# Designing a minibinder for a bacterial Mrr domain protein

The target is a bacterial restriction endonuclease type IV Mrr domain-containing protein.

Target sequence: MTKAIPFYEKRIKSVLLQIGIAESTLLKTHDKVDSSTEFDLFFELDGKTYGIGAKRTLRERYKQFIKTAQMSAIDVMIEVTLGTDLTIEKANAIVNHGIYLFIADEIYHSNVDWQHMANIYSCKDLTLATLQALAKS

Starting minibinder: MTAKEKLELFDEKFDEMDEAVDKLLEEGDVDAAEELLEGFLAEFSALRQQLRDKVSDEDGRDLFEEFTFNFSMFKFHMLTLIRRRRRRQ

Predicted complex (target, then binder):
């Protein structure tokens, strides 16, 4: 009955555990009670809540994640994506709504525009220190 | 074989490599783990290129994009693991 968890979500969860996020605070996406506020991953760190959406490509679906961020009481909203279909317009729409965008490292470094925009990060920067800093912004 | 079935086969290969790397790291052999991973990453980078070169329709594009994201996240996961273990040594 339940849909298999996408492989990339499993890997992102593994990275979170490796950098020190407690497994007890991580929620499985298919176990969430409120399906209208969809995060692929949810966790707590230092009393702050974090929600992560993961999409291989943004297409038009990023607009729904923006709405989720605006309606959610989550302290830190993160979108993880490849970045291959990221445009300046899409990036601005996402970051201007308080969402932190993490893109594949090779894509991050392939275009200086991403490196000059606030709140756009390489996935390589998904570290405990970065996560803690995002909550203080 | 369907695109979904291919992606599942690739995911199994990523899991097998993860287990092999984990075992070497638990044994304390970080250099061996990194060398094994490097060979795998090179092989699957070549596979990624083959999938890109064969894109001729939407199904091929979807397979290529999904594989690329899965491979990128696997690579990120494995390199994070190696980096963490080297800091402990």
């Amino acid at each position: 009955m339940t849909k298999a968890i996408p492989f990339y979500e499993k890997r992102i969860k593994s990275v979170l555990l490796q950098i020190g996020i407690a497994e007890s605070t991580l929620l499985k996406t298919h176990d969430k009670v409120d399906s209208s506020t969809e995060f692929d991953l949810f966790f707590e760190l230092d009393g702050k809540t974090y929600g992560i959406g993961a999409k291989r490509t943004l297409r038009e679906r990023y607009k729904q994640f923006i709405k989720t961020a605006q309606m959610s009481a989550i302290d830190v909203m993160i979108e993880v994506t490849l970045g291959t279909d990221l445009t300046i317009e899409k990036a601005n729409a996402i970051v201007n709504h308080g969402i932190y965008l993490f893109i594949a490292d090779e894509i991050y470094h392939s275009n200086v525009d991403w490196q000059h925009m606030a709140n756009i990060y390489s996935c390589k920067d998904l570290t405990l220190a970065t996560l803690q800093a995002l909550a203080k912004s | 074989m369907t695109a979904k079935e291919k992606l599942e086969l690739f995911d199994e290969k990523f899991d097998e490599m993860d287990e092999a790397v984990d075992k070497l790291l638990e044994e304390g052999d970080v250099d061996a783990a990194e060398e094994l991973l490097e060979g795998f990453l090179a092989e699957f980078s070549a596979l990624r290129q083959q999938l890109r070169d064969k894109v001729s329709d939407e199904d091929g594009r979807d397979l290529f994009e999904e594989f690329t994201f899965n491979f990128s996240m696997f690579k990120f996961h494995m390199l994070t693991l190696i980096r963490r273990r080297r800091r402990r040594q």

Nothing here was measured: all structures and effects on binding are computed predictions.

## Variant 1

Problem: Is D62N+E66H predicted to bind more strongly or more weakly than the starting design?

Solution: Far more weakly, so the start remains the working design. Asp62 and Glu66, on the binder's third helix, both form salt bridges with target Arg56. The replacements remove both negative charges, probably leaving that arginine poorly matched, and the variant has no reliable docked position.

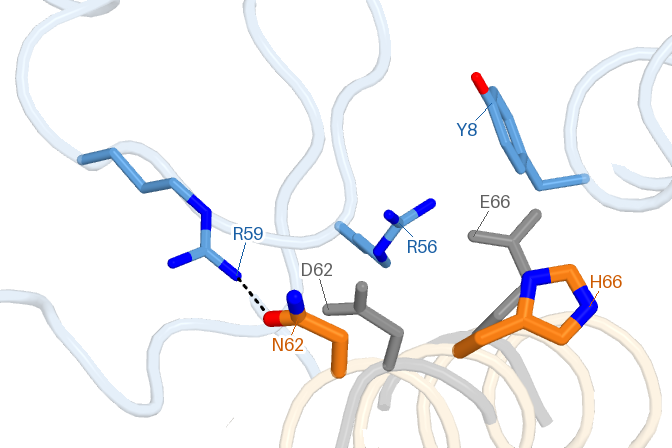
D62N+E66H near target Tyr8, Arg56 and Arg59, with old side chains gray, new ones orange and target residues blue. Only one of the repeated predictions is pictured each time, with dashes for its possible hydrogen bonds; the text goes by what most predictions agree on, which may be fewer bonds.

## Variant 2

Problem: Is F14V+D62Q expected to weaken or strengthen binding?

Solution: It weakens predicted binding sharply and is dropped. Phe14, on the binder's first helix, rests against target Phe7, and valine has less reach. Glutamine cannot reproduce binder Asp62's salt bridge with target Arg56. Either change could explain why the complex becomes uncertain.

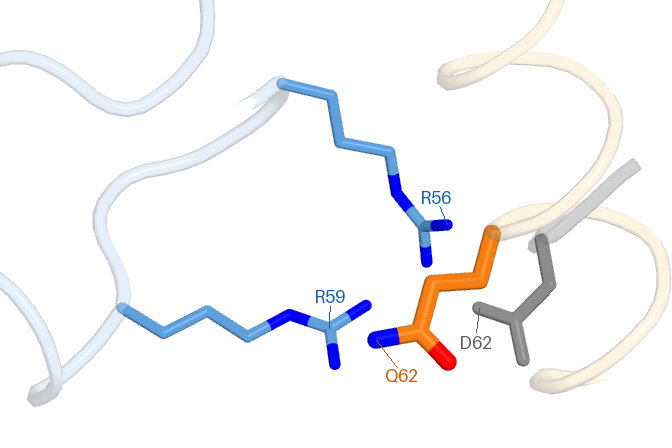
D62Q overlaid on the earlier pose, with target Arg56 and Arg59.

## Variant 3

Problem: Is the computed effect of D15L+L81Y on affinity positive, negative or null?

Solution: Strongly negative, and the working design stands. Binder Asp15 pairs with target Lys10 and Arg11, whose charges leucine cannot balance. Tyrosine also adds bulk where binder Leu81, late in the third helix, meets target Gln18. No convincing binding mode emerges to separate these effects.

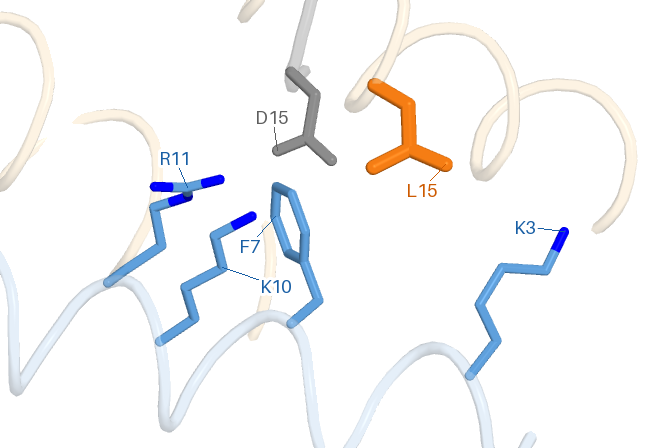
D15L beside target Lys3, Phe7, Lys10 and Arg11.

## Variant 4

Problem: Is D11W+E66Y a stronger or weaker predicted binder than the working design?

Solution: Much weaker, and it is set aside. Binder Asp11 lies against target Phe7, where tryptophan may be too large. Tyrosine removes the charge through which binder Glu66 pairs with target Arg56. Without a dependable pose, both explanations remain inferences.

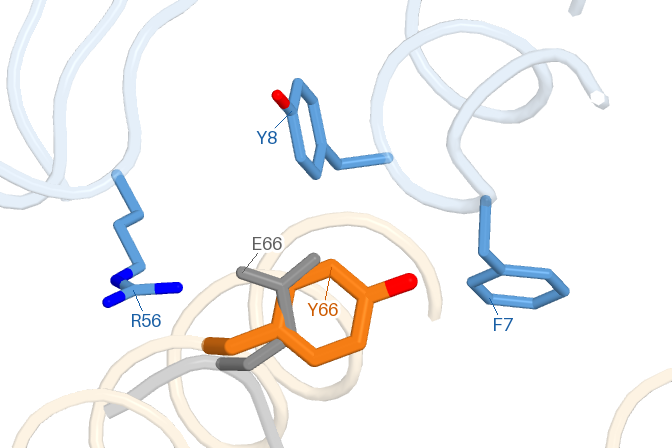
E66Y superimposed on the earlier pose, with target Phe7, Tyr8 and Arg56.

## Variant 5

Problem: Does E66A+N70H weaken or strengthen modelled binding?

Solution: It weakens it greatly, and neither replacement is kept. Histidine puts a ring where binder Asn70 touches target Phe7, while alanine strips away binder Glu66's link to target Arg56. The docking is unresolved, but setbacks with both small and large residues at binder position 66 suggest that charge matters there.

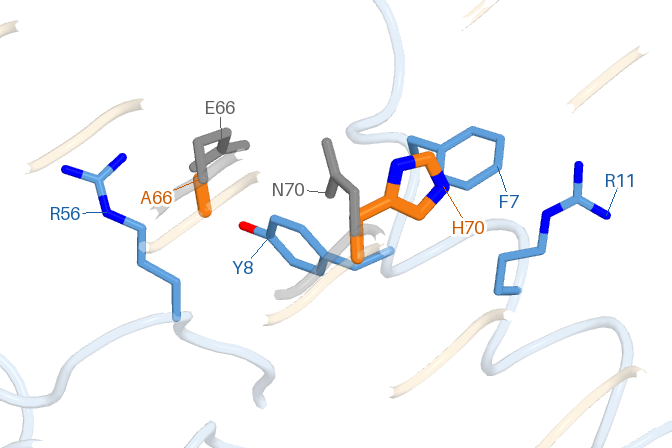
E66A+N70H placed on the earlier pose, with target Phe7, Tyr8, Arg11 and Arg56.

## Variant 6

Problem: Is the predicted effect of E65A+L81M positive, negative or null?

Solution: Heavily negative, leaving the working design unchanged. Binder Glu65 is another salt-bridge partner of target Arg56. Removing it seems more disruptive than exchanging binder Leu81 for a similarly nonpolar methionine beside target Gln18, but the variant yields no trustworthy complex to check.

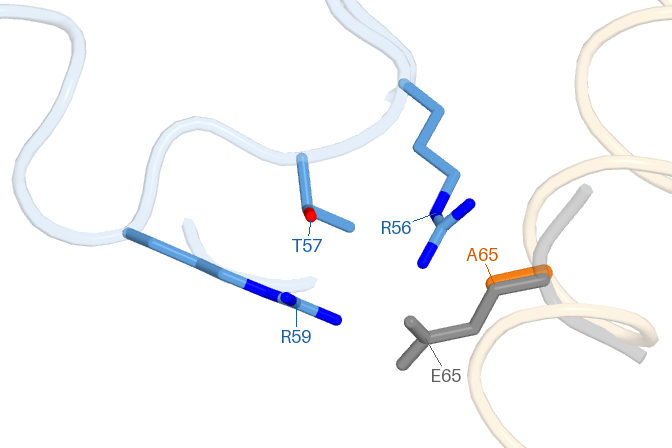
E65A overlaid on the earlier pose, with target Arg56, Thr57 and Arg59.

## Variant 7

Problem: Is F69L+R84W expected to be a stronger or weaker binder?

Solution: Far weaker, so it is discarded. Binder Phe69 nestles among target Tyr8, Lys55, Arg56, Val80, Thr81 and Leu82, and the shorter, branched leucine may fit poorly. Tryptophan could also disrupt binder Arg84's hydrogen bond to the backbone of target Gln18. The variant's placement is too uncertain to tell.

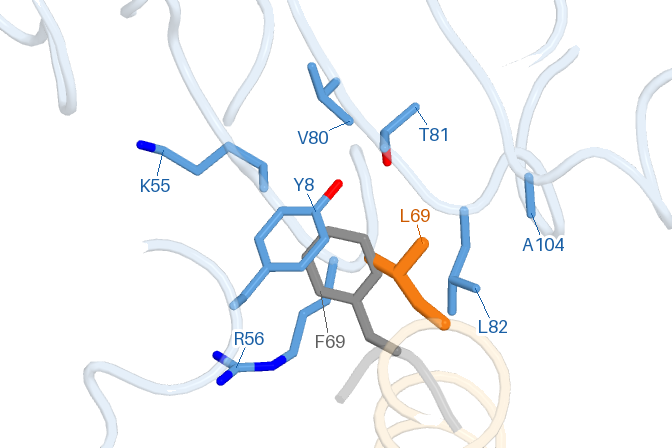
F69L among target Tyr8, Lys55, Arg56, Val80, Thr81, Leu82 and Ala104.

## Variant 8

Problem: Is D11N+Q49G predicted to weaken or strengthen binding?

Solution: It strengthens predicted binding and becomes the working design. Binder Asn11 touches target Phe7 as aspartate did, and a neutral amide may suit that ring better. Position 49, on the binder's second helix, has no lasting target contact before or after. Elsewhere, binder Asp18 now leans on target Arg11, and binder Asn70 hydrogen-bonds to the backbone of target Tyr8. Neither replacement can take sole credit.

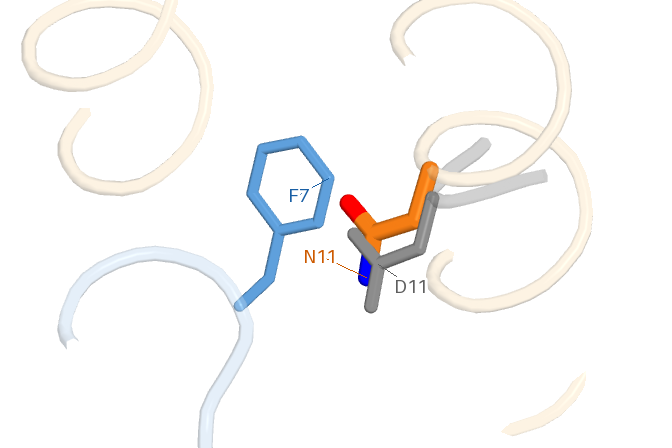
D11N beside target Phe7.

## Variant 9

Problem: Is the modelled effect of D18E+F69M on affinity positive, negative or null?

Solution: Positive, and both replacements carry forward. Binder Glu18 keeps the salt bridge to target Arg11, though not the close packing. Binder Met69 retains target Tyr8, Arg56 and Leu82 but loses Lys55, Val80 and Thr81, while binder Glu65 gains a salt bridge to target Arg59. Flexible methionine may let its neighbors settle better, though the contacts do not clearly explain the gain.

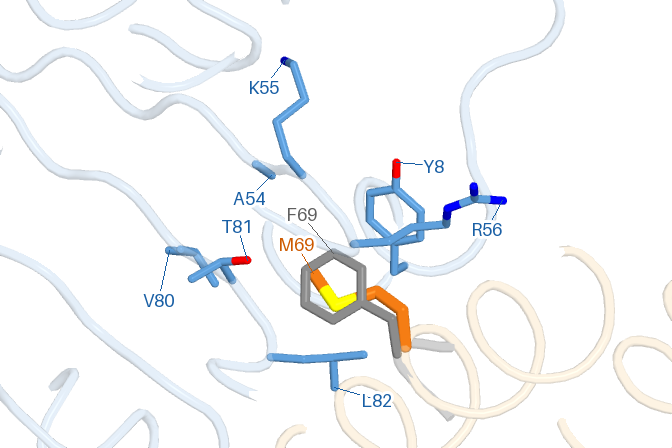
F69M among target Tyr8, Ala54, Lys55, Arg56, Val80, Thr81 and Leu82.

## Variant 10

Problem: Is F74Q+R83K a stronger or weaker predicted binder than the working design?

Solution: Much weaker, and it is not retained. Binder Phe74 lies against target Arg11, offering a flat ring that glutamine lacks. Binder Arg83 only grazes target Lys124 and Thr127, and lysine preserves its charge. The lost ring is the likelier cause, though no credible pose confirms it.

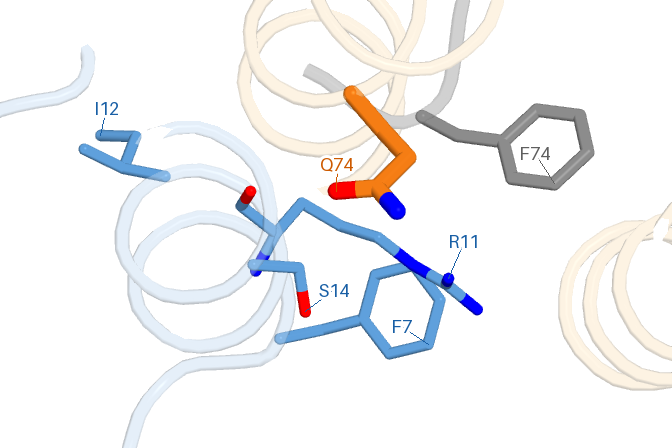
F74Q set on the earlier pose, with target Phe7, Arg11, Ile12 and Ser14.

## Variant 11

Problem: Does D15F+L81D weaken or strengthen computed binding?

Solution: It weakens it severely, so the working design stays. Phenylalanine, like leucine earlier, cannot replace binder Asp15's salt bridges to target Lys10 and Arg11. Aspartate also puts a short, charged group where binder Leu81 meets target Gln18. Both are plausible reasons for the ill-defined complex.

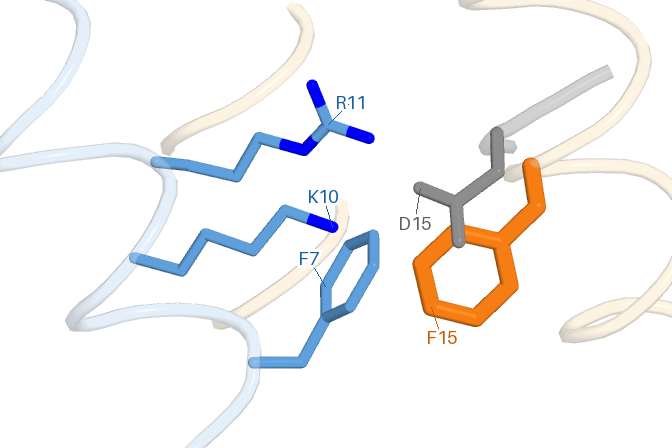
D15F overlaid on the earlier pose, with target Phe7, Lys10 and Arg11.

## Variant 12

Problem: Is the expected effect of E65K+M69Y on affinity positive, negative or null?

Solution: Strongly negative, and the pair is dropped. Binder Glu65 bridges target Arg56 and Arg59, which should repel lysine. Tyrosine brings a rigid ring and hydroxyl where binder Met69 meets target Tyr8, Arg56 and Leu82. The docking is unreliable, so their shares of the loss are unknown.

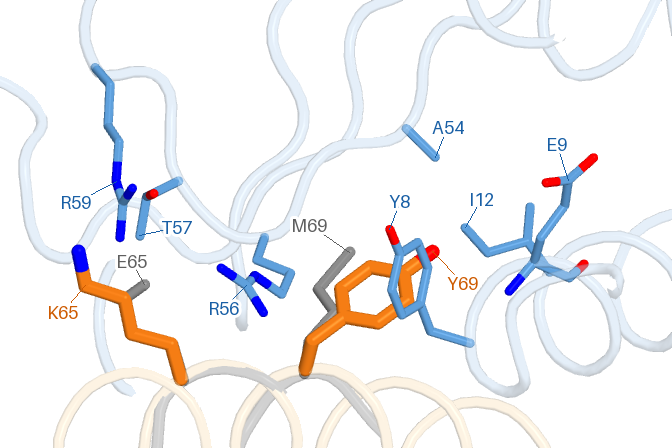
E65K+M69Y superimposed on the earlier pose, with target Tyr8, Glu9, Ile12, Ala54, Arg56, Thr57 and Arg59.

## Variant 13

Problem: Is S72E+H77Q modelled as a stronger or weaker binder?

Solution: Stronger, making it the working design. On the binder's third helix, Gln77 keeps histidine's hydrogen bond to target Arg11 and adds one to Ser14, while leaving Val15. Binder Glu72 trades serine's hydrogen bond to target Glu106 for packing on Leu82 and Ala104, although its charge sits near Glu106's.

Binder Asn11 also gains a hydrogen bond to target Arg11. Target Phe7 picks up binder Glu8 but loses binder Phe14 and Asn70. The new hydrogen bonds and packing may outweigh the repulsion.

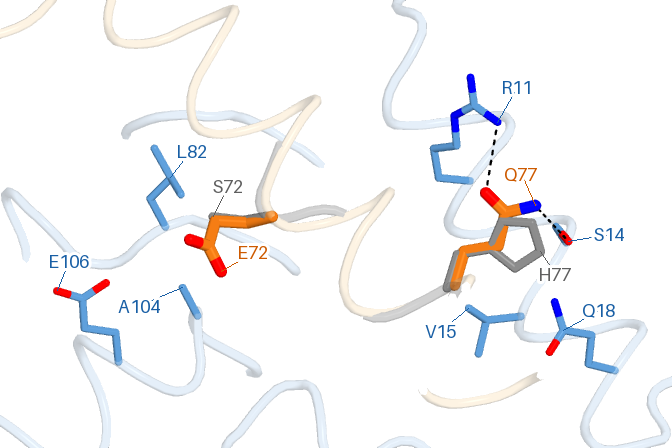
S72E+H77Q with target Arg11, Ser14, Val15, Gln18, Leu82, Ala104 and Glu106.

## Variant 14

Problem: Is E18W+M73R expected to weaken or strengthen binding?

Solution: It greatly weakens predicted binding and is discarded. Binder Met73 occupies a largely nonpolar patch of target Tyr8, Ile12 and Val80, beside Arg11, probably a poor home for a positive charge. Tryptophan also removes binder Glu18's salt bridge to target Arg11. No well-defined complex remains.

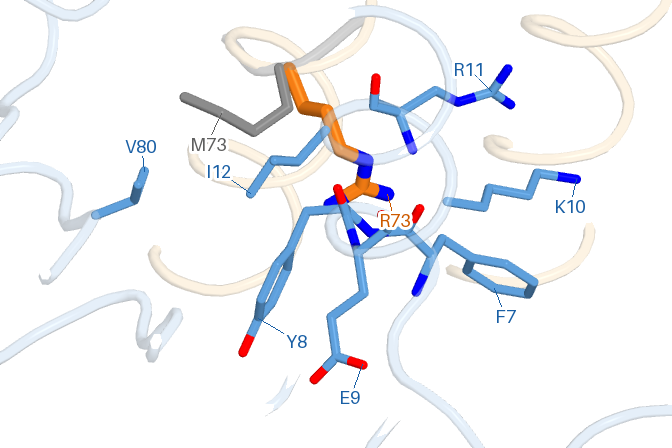
M73R placed on the earlier pose, with target Phe7, Tyr8, Glu9, Lys10, Arg11, Ile12 and Val80.

## Variant 15

Problem: Is the computed effect of E8D+F14N positive, negative or null?

Solution: Strongly negative, so the working design holds. Shortening binder Glu8 loses its contact with target Phe7. Binder Asn11's hydrogen bond to target Arg11 and binder Glu65's salt bridge to target Arg56 also disappear. Binder position 14 only brushes target Arg11 with either residue, so any cost there may be indirect, perhaps through the binder's own packing.

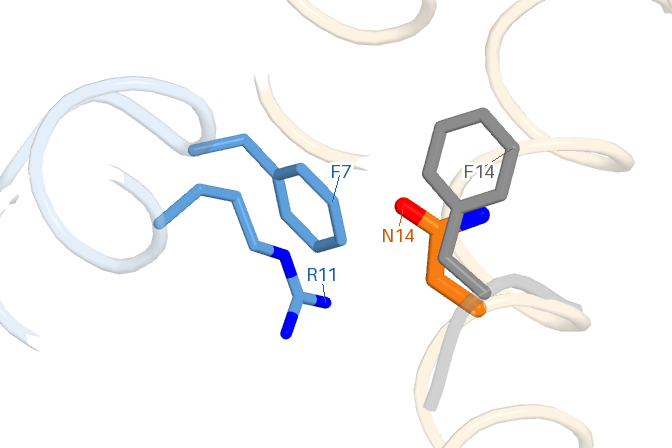
F14N near target Phe7 and Arg11.

## Variant 16

Problem: Is M73W+F76V a stronger or weaker predicted binder than the working design?

Solution: Stronger, and it becomes the working design. Binder Trp73 keeps target Tyr8, Ile12 and Val80, leaves Arg11, and reaches Val15, Cys123 and Leu126. One helical turn away, binder Val76 gives up target Leu126 but retains Val15, Cys123 and Lys124. The smaller residue plausibly makes room for the larger, so they may work as a pair.

Binder Glu72 moves away from target Glu106 and Leu82, touching Cys123 and hydrogen-bonding to Asp105's backbone. Binder Asp62 adds a backbone hydrogen bond with target Arg56, while binder Asp15 loses target Lys10.

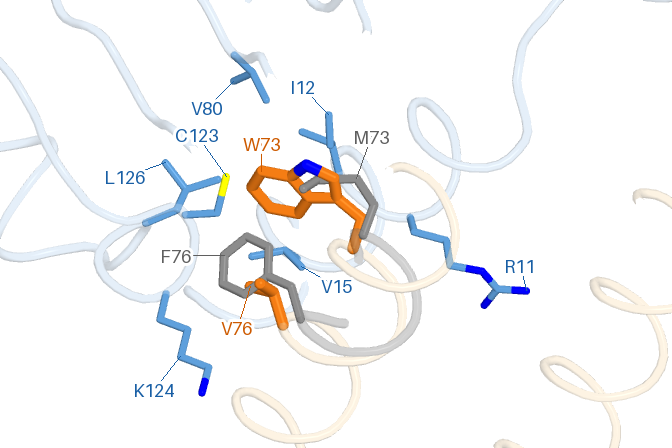
M73W+F76V with target Arg11, Ile12, Val15, Val80, Cys123, Lys124 and Leu126.

## Variant 17

Problem: Does E8D+R48E weaken or strengthen predicted binding?

Solution: Neither; it holds about steady, and the working design is retained. Binder Asp8 only skims target Phe7, and reversing Arg48 on the binder's second helix removes its salt bridge to target Glu106. Both contacts seem dispensable. This points toward F14N as the main problem in variant 15, although the surrounding design has since changed.

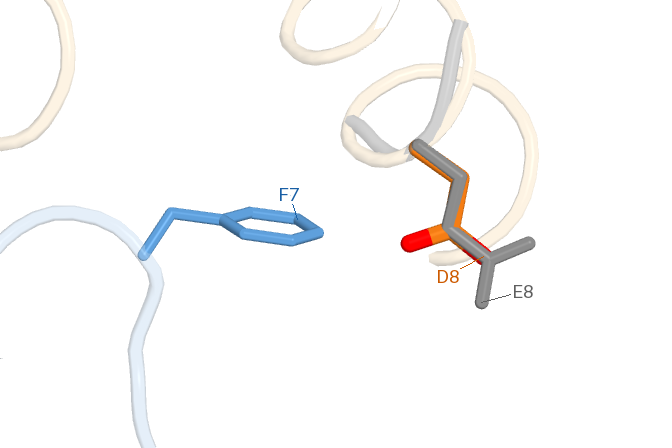
E8D beside target Phe7.

## Variant 18

Problem: Is the modelled effect of E66W+M69Q on affinity positive, negative or null?

Solution: Strongly negative, and neither replacement is kept. Binder Glu66 touches target Tyr8 and pairs with Arg56, a salt bridge tryptophan cannot make. Binder Met69 now contacts target Tyr8, Arg56, Val80, Thr81 and Leu82, where polar glutamine probably fits less well. The variant has no dependable pose.

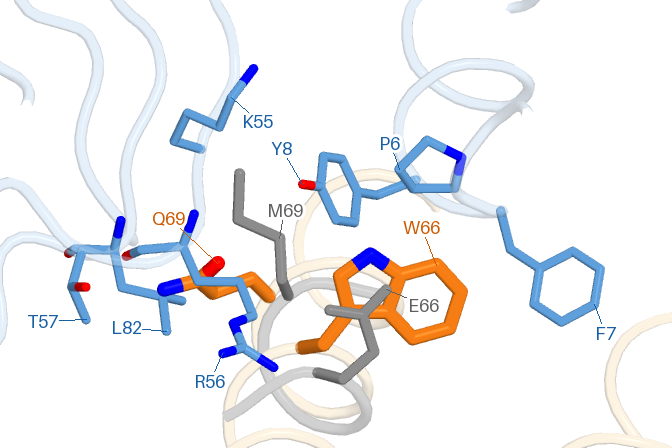
E66W+M69Q overlaid on the earlier pose, with target Pro6, Phe7, Tyr8, Lys55, Arg56, Thr57 and Leu82.

## What the predictions favor

The best design is variant 16, carrying D11N+D18E+Q49G+F69M+S72E+M73W+F76V+H77Q. Its interface is confidently modelled, and it is predicted to bind far better than the start.

Final sequence: MTAKEKLELFNEKFDEMEEAVDKLLEEGDVDAAEELLEGFLAEFSALRGQLRDKVSDEDGRDLFEEFTMNFEWFKVQMLTLIRRRRRRQ

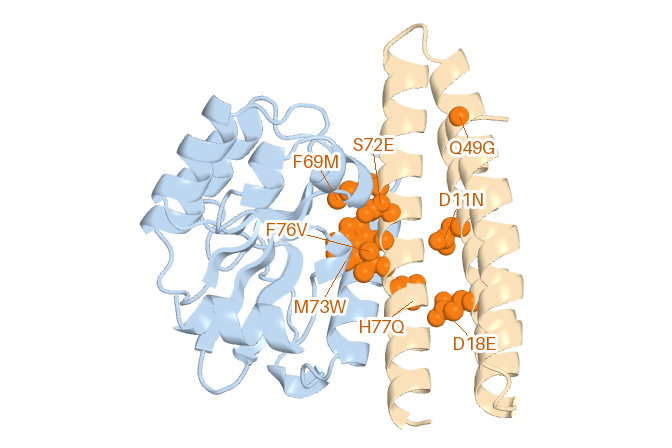
The whole final complex, with the target pale blue, the binder pale orange and side chains that differ from the start as orange spheres.

Because replacements came in pairs, preferences at single positions are inferences. The predictions favor acidic side chains facing the target's arginines: binder Asp62, Glu65 and Glu66 around target Arg56, and binder Asp15 and Glu18 beside target Arg11.

They also favor a nonpolar center on the binder's third helix. Met69 sits by target Tyr8 and Leu82, the large Trp73 and small Val76 cover the patch around target Val15 and Cys123, and Phe74 lies against target Arg11. Around this center, binder Asn11, Asn70, Glu72 and Gln77 supply hydrogen bonds. Binder Glu8 and Arg48 appear more tolerant of change.

The predictions argue against neutralizing or reversing the acids facing the target's arginines, putting charge at binder position 73, or making positions 69 and 74 polar. Binder Phe14 and Leu81 are also safest left alone, since every variant that alters either is predicted to bind far more weakly.